Editing a minibinder against a bacterial polysaccharide export protein

The target is a polysaccharide export protein N-terminal domain-containing protein.

Target sequence: MSATALELGEIVQVEVRDAAGVVTDFSHDYAVDASRLLRIPSLNMILAEGKPLTPDLRAEIENRFMTDGILTTVTVNLGIRGDRVDLENTIQPGDKLFVRMLNPDGTIDASSGSFPVDASGSINMPFLGGVLVRDNRFFEAEHQIEQGLLDAQIFTQPLVNVTRVELF

Starting minibinder: MMKLEELRKMIQAIIDDDKPDLEEIYEALDKLERFSRKNKPEDYDREEFDEVFEMLKEIAEENDIELPFSPNFIPVQ

Structure prediction before any mutation:
């Protein structure tokens, strides 16, 4: 476990186990975004920049899952992946984006998936249709998609993670 | 209820603080976002909401915080 404070763009490996010890789909690699947050589906804003992983951040995440009633008993393990996200990178035509959403019970929502950015700069998402994402930073696209889901009344509290699928 | 007025008071207390705690600022951001998501635009004073949002936006700028909201955060019709 790292004793150093998290920095913008660092990727935190989050493992979330339920009361039965089963790894849930809340488990994912989350970047510390430009707003200094870990954006873990179903949780409130988790301020991460400037914090060590343990014990404080781990305990905060465990407490949020329990206090919000998402999981009755939870075990969280945190690690750092060695690479970083460049938070100033923008989405461009030709990118392929992985859009990730969870249902409240921690399962992957069916609207999650990989979406190519077409020549117009849009991705074609279920229920939303074309969403113009070119020239947005990734966290901006996350919020744009969240607003679309909210406006269409598909989700009451959407939280979306967007990453670039590596293309070769 | 008077949730918007409570939010204004929270934000005013942050403004009055010589050394605002980042956790307090992010708590206010979270509550404003939750207010926006849970209340229909016709059910609150839009001008007051805009004023409260601008106060919080100024605090965020003063503290080098990228707002964790949609570019079109203003509630839709």
């Amino acid at each position: 476990m790292s004793a150093t404070a998290l920095e913008l763009g660092e990727i935190v490996q989050v493992e979330v186990r339920d009361a039965a010890g089963v790894v849930t789909d809340f488990s994912h690699d989350y970047a510390v975004d430009a707003s200094r947050l870990l954006r873990i589906p179903s949780l409130n804003m988790i301020l991460a920049e400037g914090k060590p992983l343990t014990p404080d951040l781990r305990a905060e995440i465990e407490n949020r899952f329990m206090t919000d009633g998402i999981l009755t008993t939870v075990t969280v393990n945190l690690g750092i992946r060695g690479d970083r996200v460049d938070l100033e990178n923008t989405i461009q035509p030709g990118d392929k984006l992985f859009v990730r959403m969870l249902n409240p019970d921690g399962t992957i929502d069916a609207s999650s998936g990989s979406f190519p950015v077409d020549a117009s700069g849009s991705i074609n998402m279920p229920f939303l249709g074309g969403v113009l994402v070119r020239d947005n930073r990734f966290f901006e696209a996350e919020h744009q998609i969240e607003q679309g889901l909210l406006d269409a009344q598909i989700f009451t509290q959407p939280l979306v993670n967007v990453t670039r699928v590596e293309l070769f | 209820m008077m949730k918007l007025e409570e939010l204004r008071k929270m934000i005013q207390a942050i403004i009055d603080d010589d050394k605002p705690d980042l956790e307090e600022i992010y708590e206010a951001l979270d509550k404003l976002e939750r207010f926006s998501r849970k209340n229909k635009p016709e059910d609150y004073d839009r001008e007051e909401f805009d004023e409260v949002f601008e106060m919080l936006k100024e605090i965020a700028e003063e503290n080098d915080i990228e707002l964790p909201f949609s570019p079109n955060f203003i509630p839709v019709q």

All structures and binding outcomes here are computed predictions, and none was measured.

1. The first candidate is Leu22Ile + Arg34Ala + Pro68Ala. In the binder's second helix, Leu22 grazes target Arg36 and Leu47, and Arg34 hydrogen-bonds to target Asn44; the loop residue Pro68 rests on target Leu37 and Met45. Predicted affinity falls sharply, and the binder cannot be placed with confidence. The alanines remove a hydrogen-bond donor and a rigid nonpolar ring, but no single edit can be blamed.

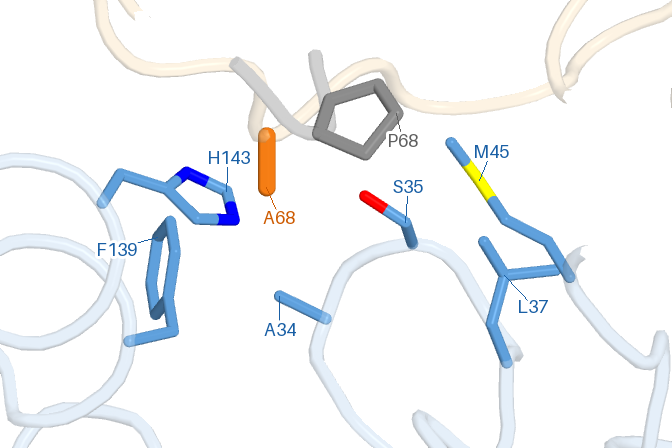
Pro68Ala near target Leu37 and Met45, with the old side chain in gray, the new one in orange and target residues in blue. In every panel, a dashed line is a polar contact in that particular model; only those that persist from model to model count as bonds in the text.

2. Next comes Asp30Trp + Glu66Tyr + Phe69Ile. Helical Asp30 lies against target Asn44 and Met45. In the loop, Glu66 forms a salt bridge with target Arg137, contacts Ala34 and Phe139, and bonds through its backbone to Ser35, while Phe69 brushes target Met45 and His143. The result is a large predicted loss, with no reliable pose. Trading two acids for bulky aromatics could cost both fit and charge pairing, though the three effects are inseparable here.

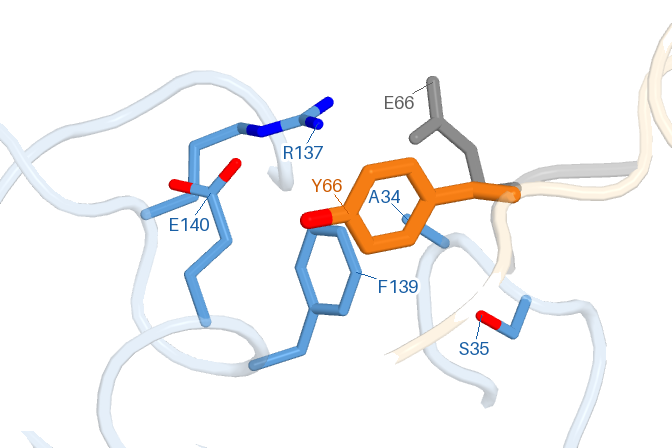
Glu66Tyr laid onto the earlier design's pose, near target Ala34, Ser35, Arg137 and Phe139.

3. This candidate is Lys38Ala + Asp64Glu + Val76Ala. Lys38, in the second helix, hardly reaches target Gln157, the loop backbone at Asp64 bonds to target Arg36, and Val76 in the tail has no lasting contact. Predicted affinity rises, making this the working design. Glu64 keeps the backbone bond, and neither alanine holds a contact. Elsewhere, binder Glu33 gains a salt bridge to target Arg39 and binder Arg34 bonds to the backbone of target Leu43, while binder Leu29 eases off Met45. The benefit may be indirect, and no one edit can take credit.

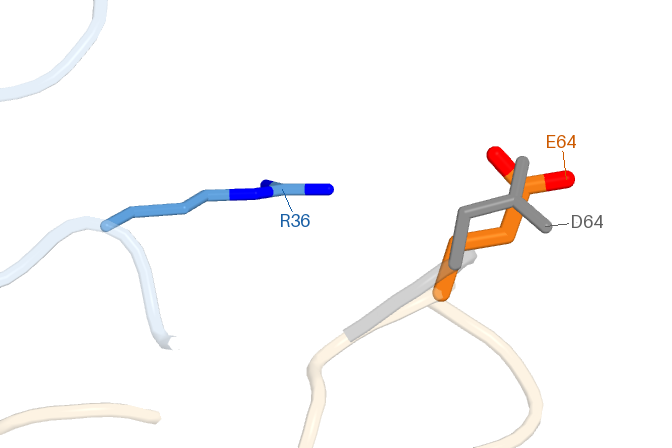
Asp64Glu beside target Arg36.

4. Arg34Glu reverses the charge of a helix residue that bonds to the target backbone at Ser42 and Leu43, close to the like-charged target Arg64. Predicted affinity drops steeply. Glu34 finds no stable partner, and the bridge from binder Glu33 to target Arg39 disappears. Backbone carbonyls need a donor, which arginine supplies and glutamate cannot, and that probably outweighs any relief from repulsion.

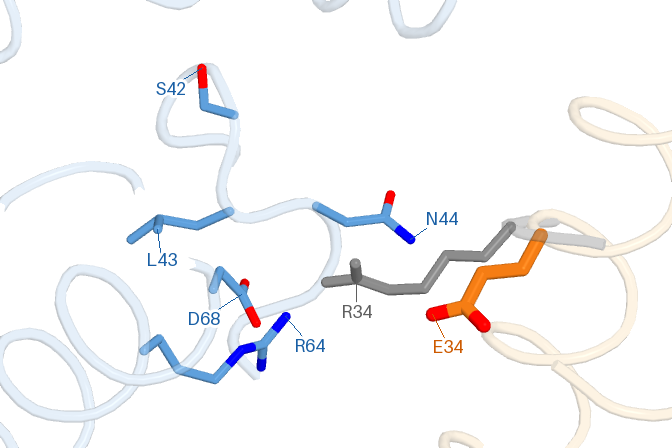
Arg34Glu with target Ser42, Leu43, Asn44, Arg64 and Asp68.

5. Leu22Ala + Glu64Arg + Ile65Leu alters three positions near target Arg36. Leu22 and Ile65 touch it only lightly, Leu22 also grazes target Leu47, and Glu64 bonds to Arg36 through its backbone. A large predicted loss follows, without a trustworthy pose. Placing arginine beside arginine may be unfavorable, or the other two edits may disturb the binder's own packing.

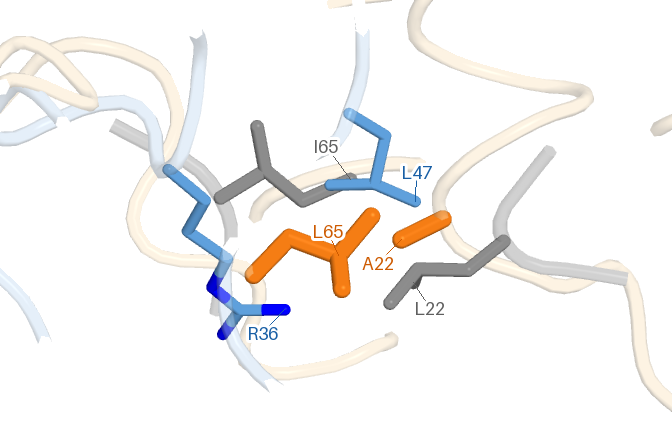
Leu22Ala + Ile65Leu laid onto the earlier design's pose, beside target Arg36 and Leu47.

6. Arg37Ile changes a helix residue that pairs with target Glu146, lies against Leu150 and Pro158, and bonds to the Pro158 backbone, with target Arg39 nearby. Predicted affinity is much lower. Ile37 touches target Leu150 and Gln157 but makes neither polar interaction. This site seems to need both parts of arginine, the long aliphatic stem and the charged tip.

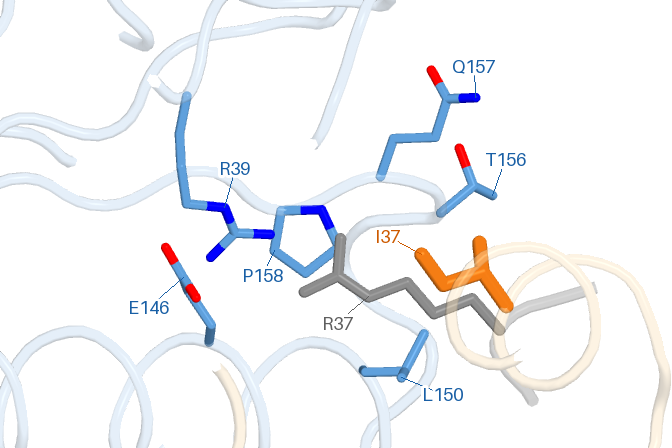
Arg37Ile among target Arg39, Glu146, Leu150, Gln157 and Pro158.

7. With Glu33Trp, the helix residue being replaced bridges to target Arg39, hydrogen-bonds to Asn44 and contacts Met45, though it sits near the acidic target Glu146. The predicted loss is large. Trp33 lies on Asn44 and Met45 without either polar link, and binder Arg34 loses its bond to target Leu43. Extra nonpolar surface apparently cannot replace the charge pair.

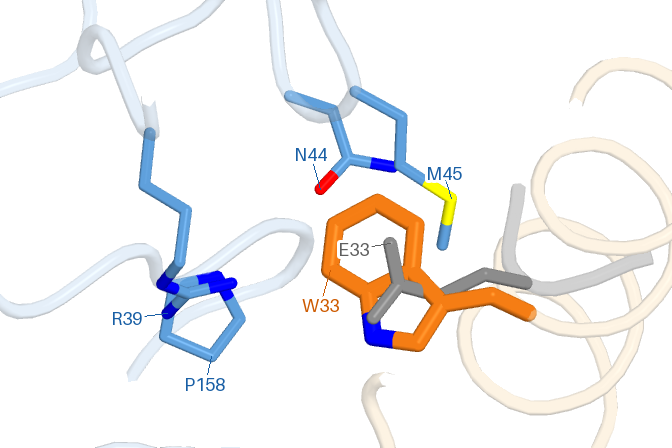
Glu33Trp with target Arg39, Asn44, Met45 and Pro158.

8. The candidate here is Arg37Glu + Asn63Leu + Phe69His. Arg37 holds target Glu146, Leu150 and Pro158, Asn63 at the end of the third helix skims target Arg36, and Phe69 now rests on target Met45. Predicted affinity falls a long way, and no dependable pose emerges. Glu37 would face another acid in Glu146, a plausible cause given candidate 6, but the other edits may contribute.

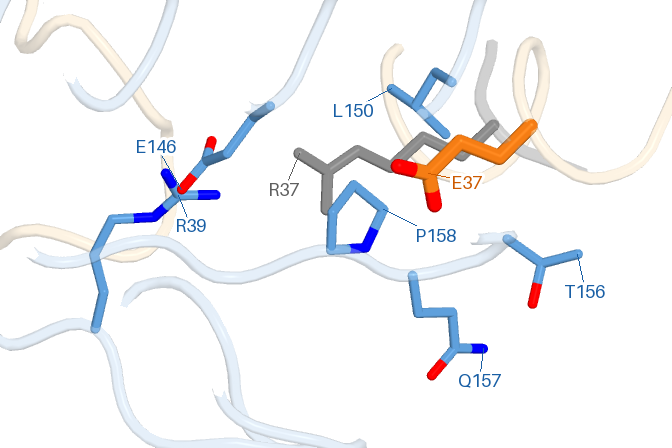
Arg37Glu laid onto the earlier design's pose, near target Arg39, Glu146, Leu150 and Pro158.

9. Tyr26Val replaces a ring in the second helix that covers target Ser35, Leu37 and Leu47 and hydrogen-bonds to the Ser35 backbone. This brings a large predicted loss. Val26 still touches both leucines but no longer reaches Ser35. The binder's tail also rearranges its contacts, with Ser70 leaving target His143 and Gln147 and Phe73 meeting Gln147. Tyrosine likely suits this spot because it spans a nonpolar patch and bonds at its edge.

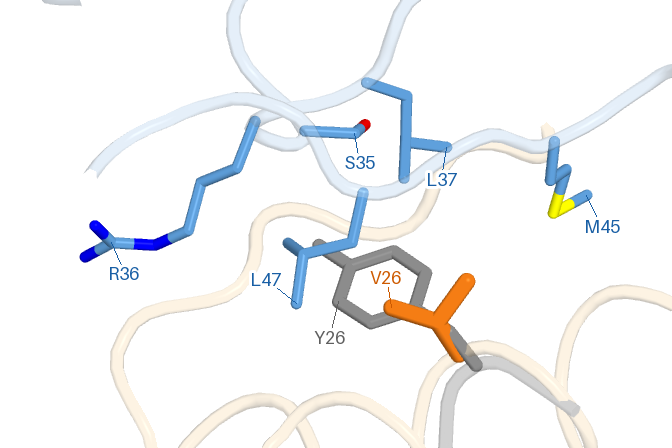
Tyr26Val with target Ser35, Arg36, Leu37, Met45 and Leu47.

10. Asn63Ser shortens a residue at the end of the third helix that has only slight contact with target Arg36. Predicted affinity falls heavily. Ser63 makes the same faint contact, so the local picture does not explain the result. Farther off, the Glu33 bridge to target Arg39 and the Arg34 bond to target Leu43 both vanish, hinting at a shift in how the binder sits.

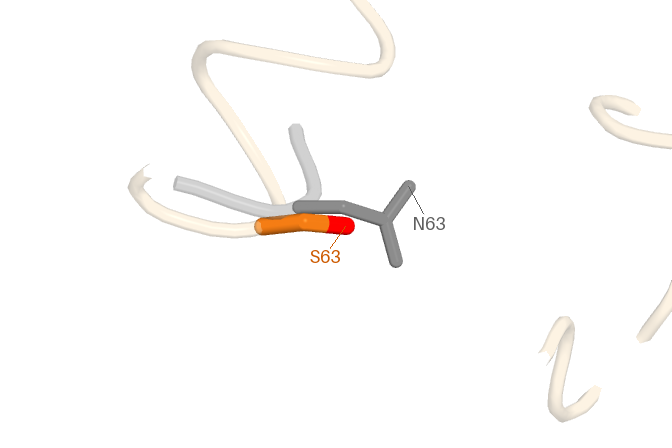
Asn63Ser, with no target residue close enough to be drawn.

11. Glu66Tyr now appears alone. In the loop, Glu66 pairs with target Arg137, touches Ala34 and Phe139, and bonds through its backbone to Ser35, with target Glu140 close by. The outcome is a large predicted loss. Tyr66 retains the backbone bond and Phe139 contact but gives up Arg137 and Ala34. Binder Glu33 also loses target Arg39, and a new bridge from binder Arg34 to target Asp68 does not make up the difference. The negative charge at 66 probably helps anchor the loop.

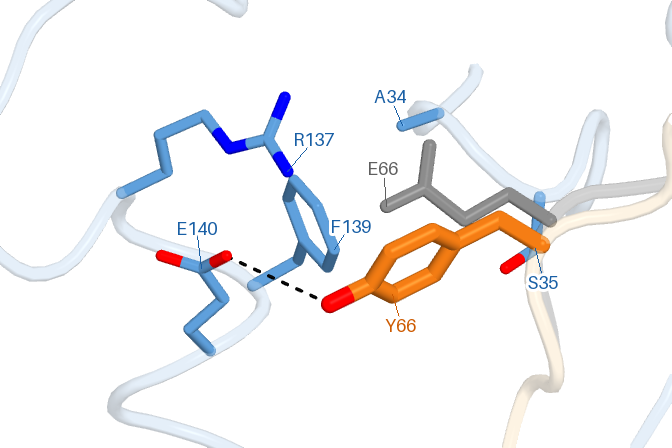
Glu66Tyr with target Ala34, Ser35, Arg137, Phe139 and Glu140.

12. Phe69Ser swaps a loop aromatic that rests on target Met45 for a small polar residue. Predicted affinity plunges, and the binder has no convincing placement. That is a big effect for a modest contact, so the ring may also support the binder's own loop structure. Isoleucine and histidine here accompanied predicted losses too, although only alongside other edits.

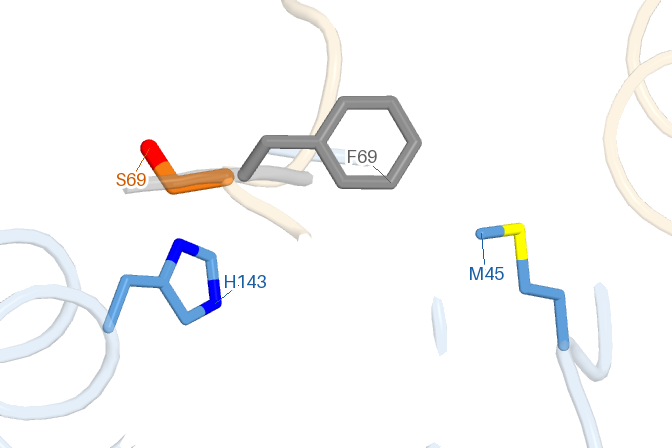
Phe69Ser near target Met45 and His143.

13. Asn72Pro edits a tail residue that only just reaches target Gln147. There is a predicted gain, and this becomes the working design. Pro72 is just as peripheral, but the backbone of binder Pro68 gains a hydrogen bond to target Arg39, while binder Ser70 lets go of Gln147. Proline restricts backbone motion, so it may hold the preceding loop in a useful shape.

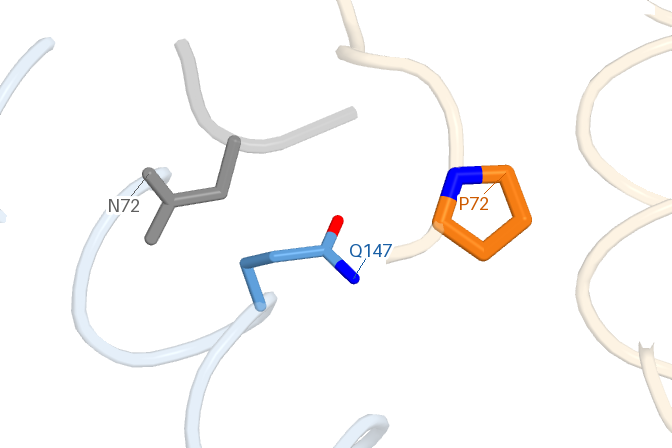
Asn72Pro beside target Gln147, with the old binder laid onto the new pose.

14. Pro71Leu changes the neighboring proline, which also skims target Gln147. Predicted affinity falls, though less than in the earlier losses. Leu71 stays marginal, while binder Phe69 and Ser70 pick up contact with target Met45 and Gln147, respectively. The added contacts do not account for a decline; a more flexible backbone might.

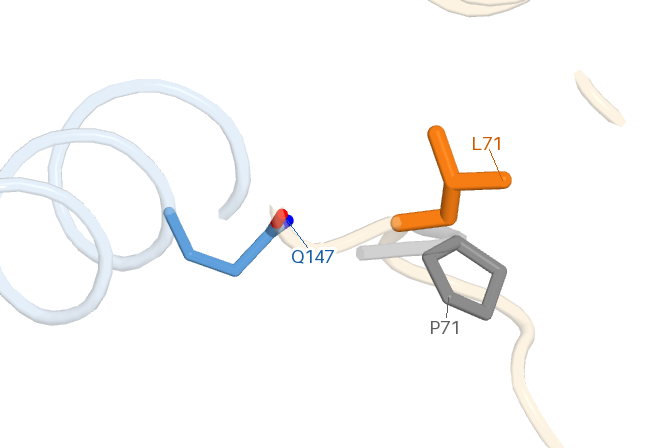
Pro71Leu beside target Gln147.

15. Leu29Ile moves the side-chain branch of a helix residue that now only brushes target Met45. A large predicted loss results. Ile29 sits more firmly on Met45, but binder Glu23, Glu33 and Arg34 lose their links to target Leu47, Arg39 and Ser42, respectively. Branching next to the backbone may nudge the helix out of its preferred position.

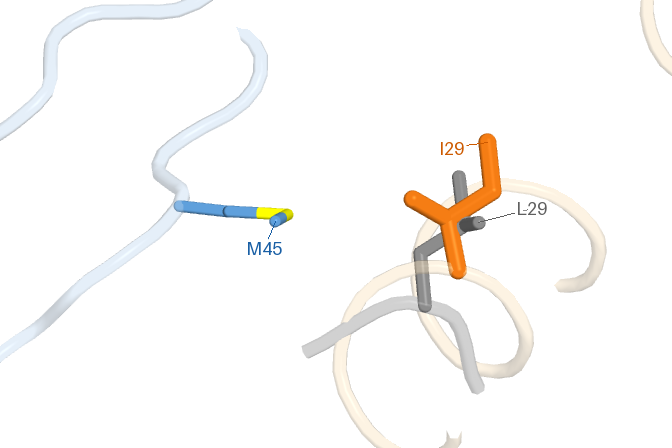
Leu29Ile beside target Met45.

16. This candidate combines Tyr26Phe + Arg37Phe + Pro68Leu. Tyr26 bonds to target Ser35 and covers Leu37 and Leu47, Arg37 engages target Glu146, Leu150 and Pro158, and Pro68 lies on target Leu37 and Met45 with its backbone bonded to Arg39. Predicted affinity drops sharply, leaving the pose uncertain. A hydroxyl, a positive charge and a backbone constraint go at once, so their separate costs are unknown.

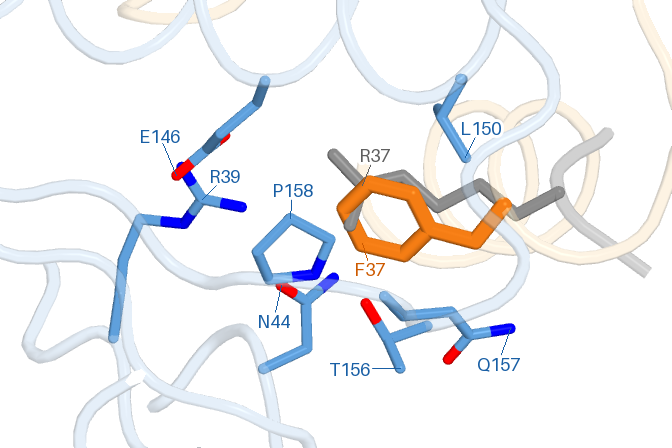
Arg37Phe with target Arg39, Glu146, Leu150 and Pro158.

The best design overall is candidate 13, carrying Lys38Ala + Asp64Glu + Asn72Pro + Val76Ala. Its modelled interface is confident, and its predicted affinity is far above that of the start.

Final sequence: MMKLEELRKMIQAIIDDDKPDLEEIYEALDKLERFSRANKPEDYDREEFDEVFEMLKEIAEENEIELPFSPPFIPAQ

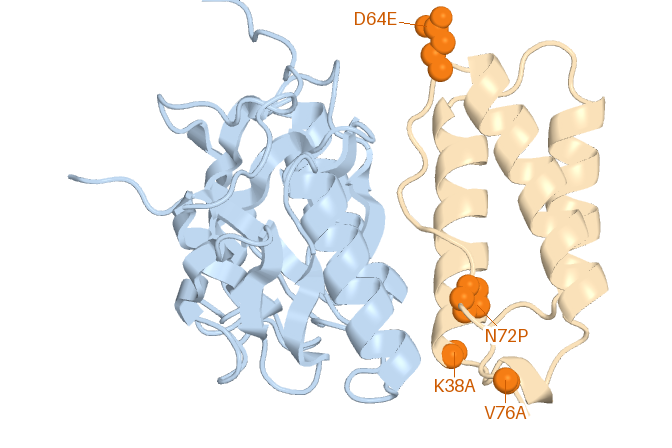
The whole final complex, with the target in pale blue, the binder in pale orange and side chains that differ from the start as orange spheres.

On the binder's second helix, the predictions favor side chains that combine packing with specific polar bonds. That means tyrosine at 26 for target Ser35, Leu37 and Leu47, an acid at 33 for target Arg39 and Asn44, a long donor such as arginine at 34 for the Ser42 and Leu43 backbone, and arginine at 37 for Glu146 and Pro158. Binder Glu23 also pairs with target Lys51, and binder Asp30 bonds to target Asn44, but neither was tested alone.

In the loop and tail, the predictions favor an acid at 66 facing target Arg137, phenylalanine at 69, and prolines at 71 and 72. Binder Pro68 sits on target Leu37 and Met45, though it was only edited in combination.

They argue against exchanging the charged anchors for nonpolar or aromatic residues, reversing the charge at 34, or assuming that lightly touching residues such as Leu29 and Asn63 are free to change. Both predicted gains come from edits at the margins that leave the anchors intact and coincide with new bonds to target Arg39.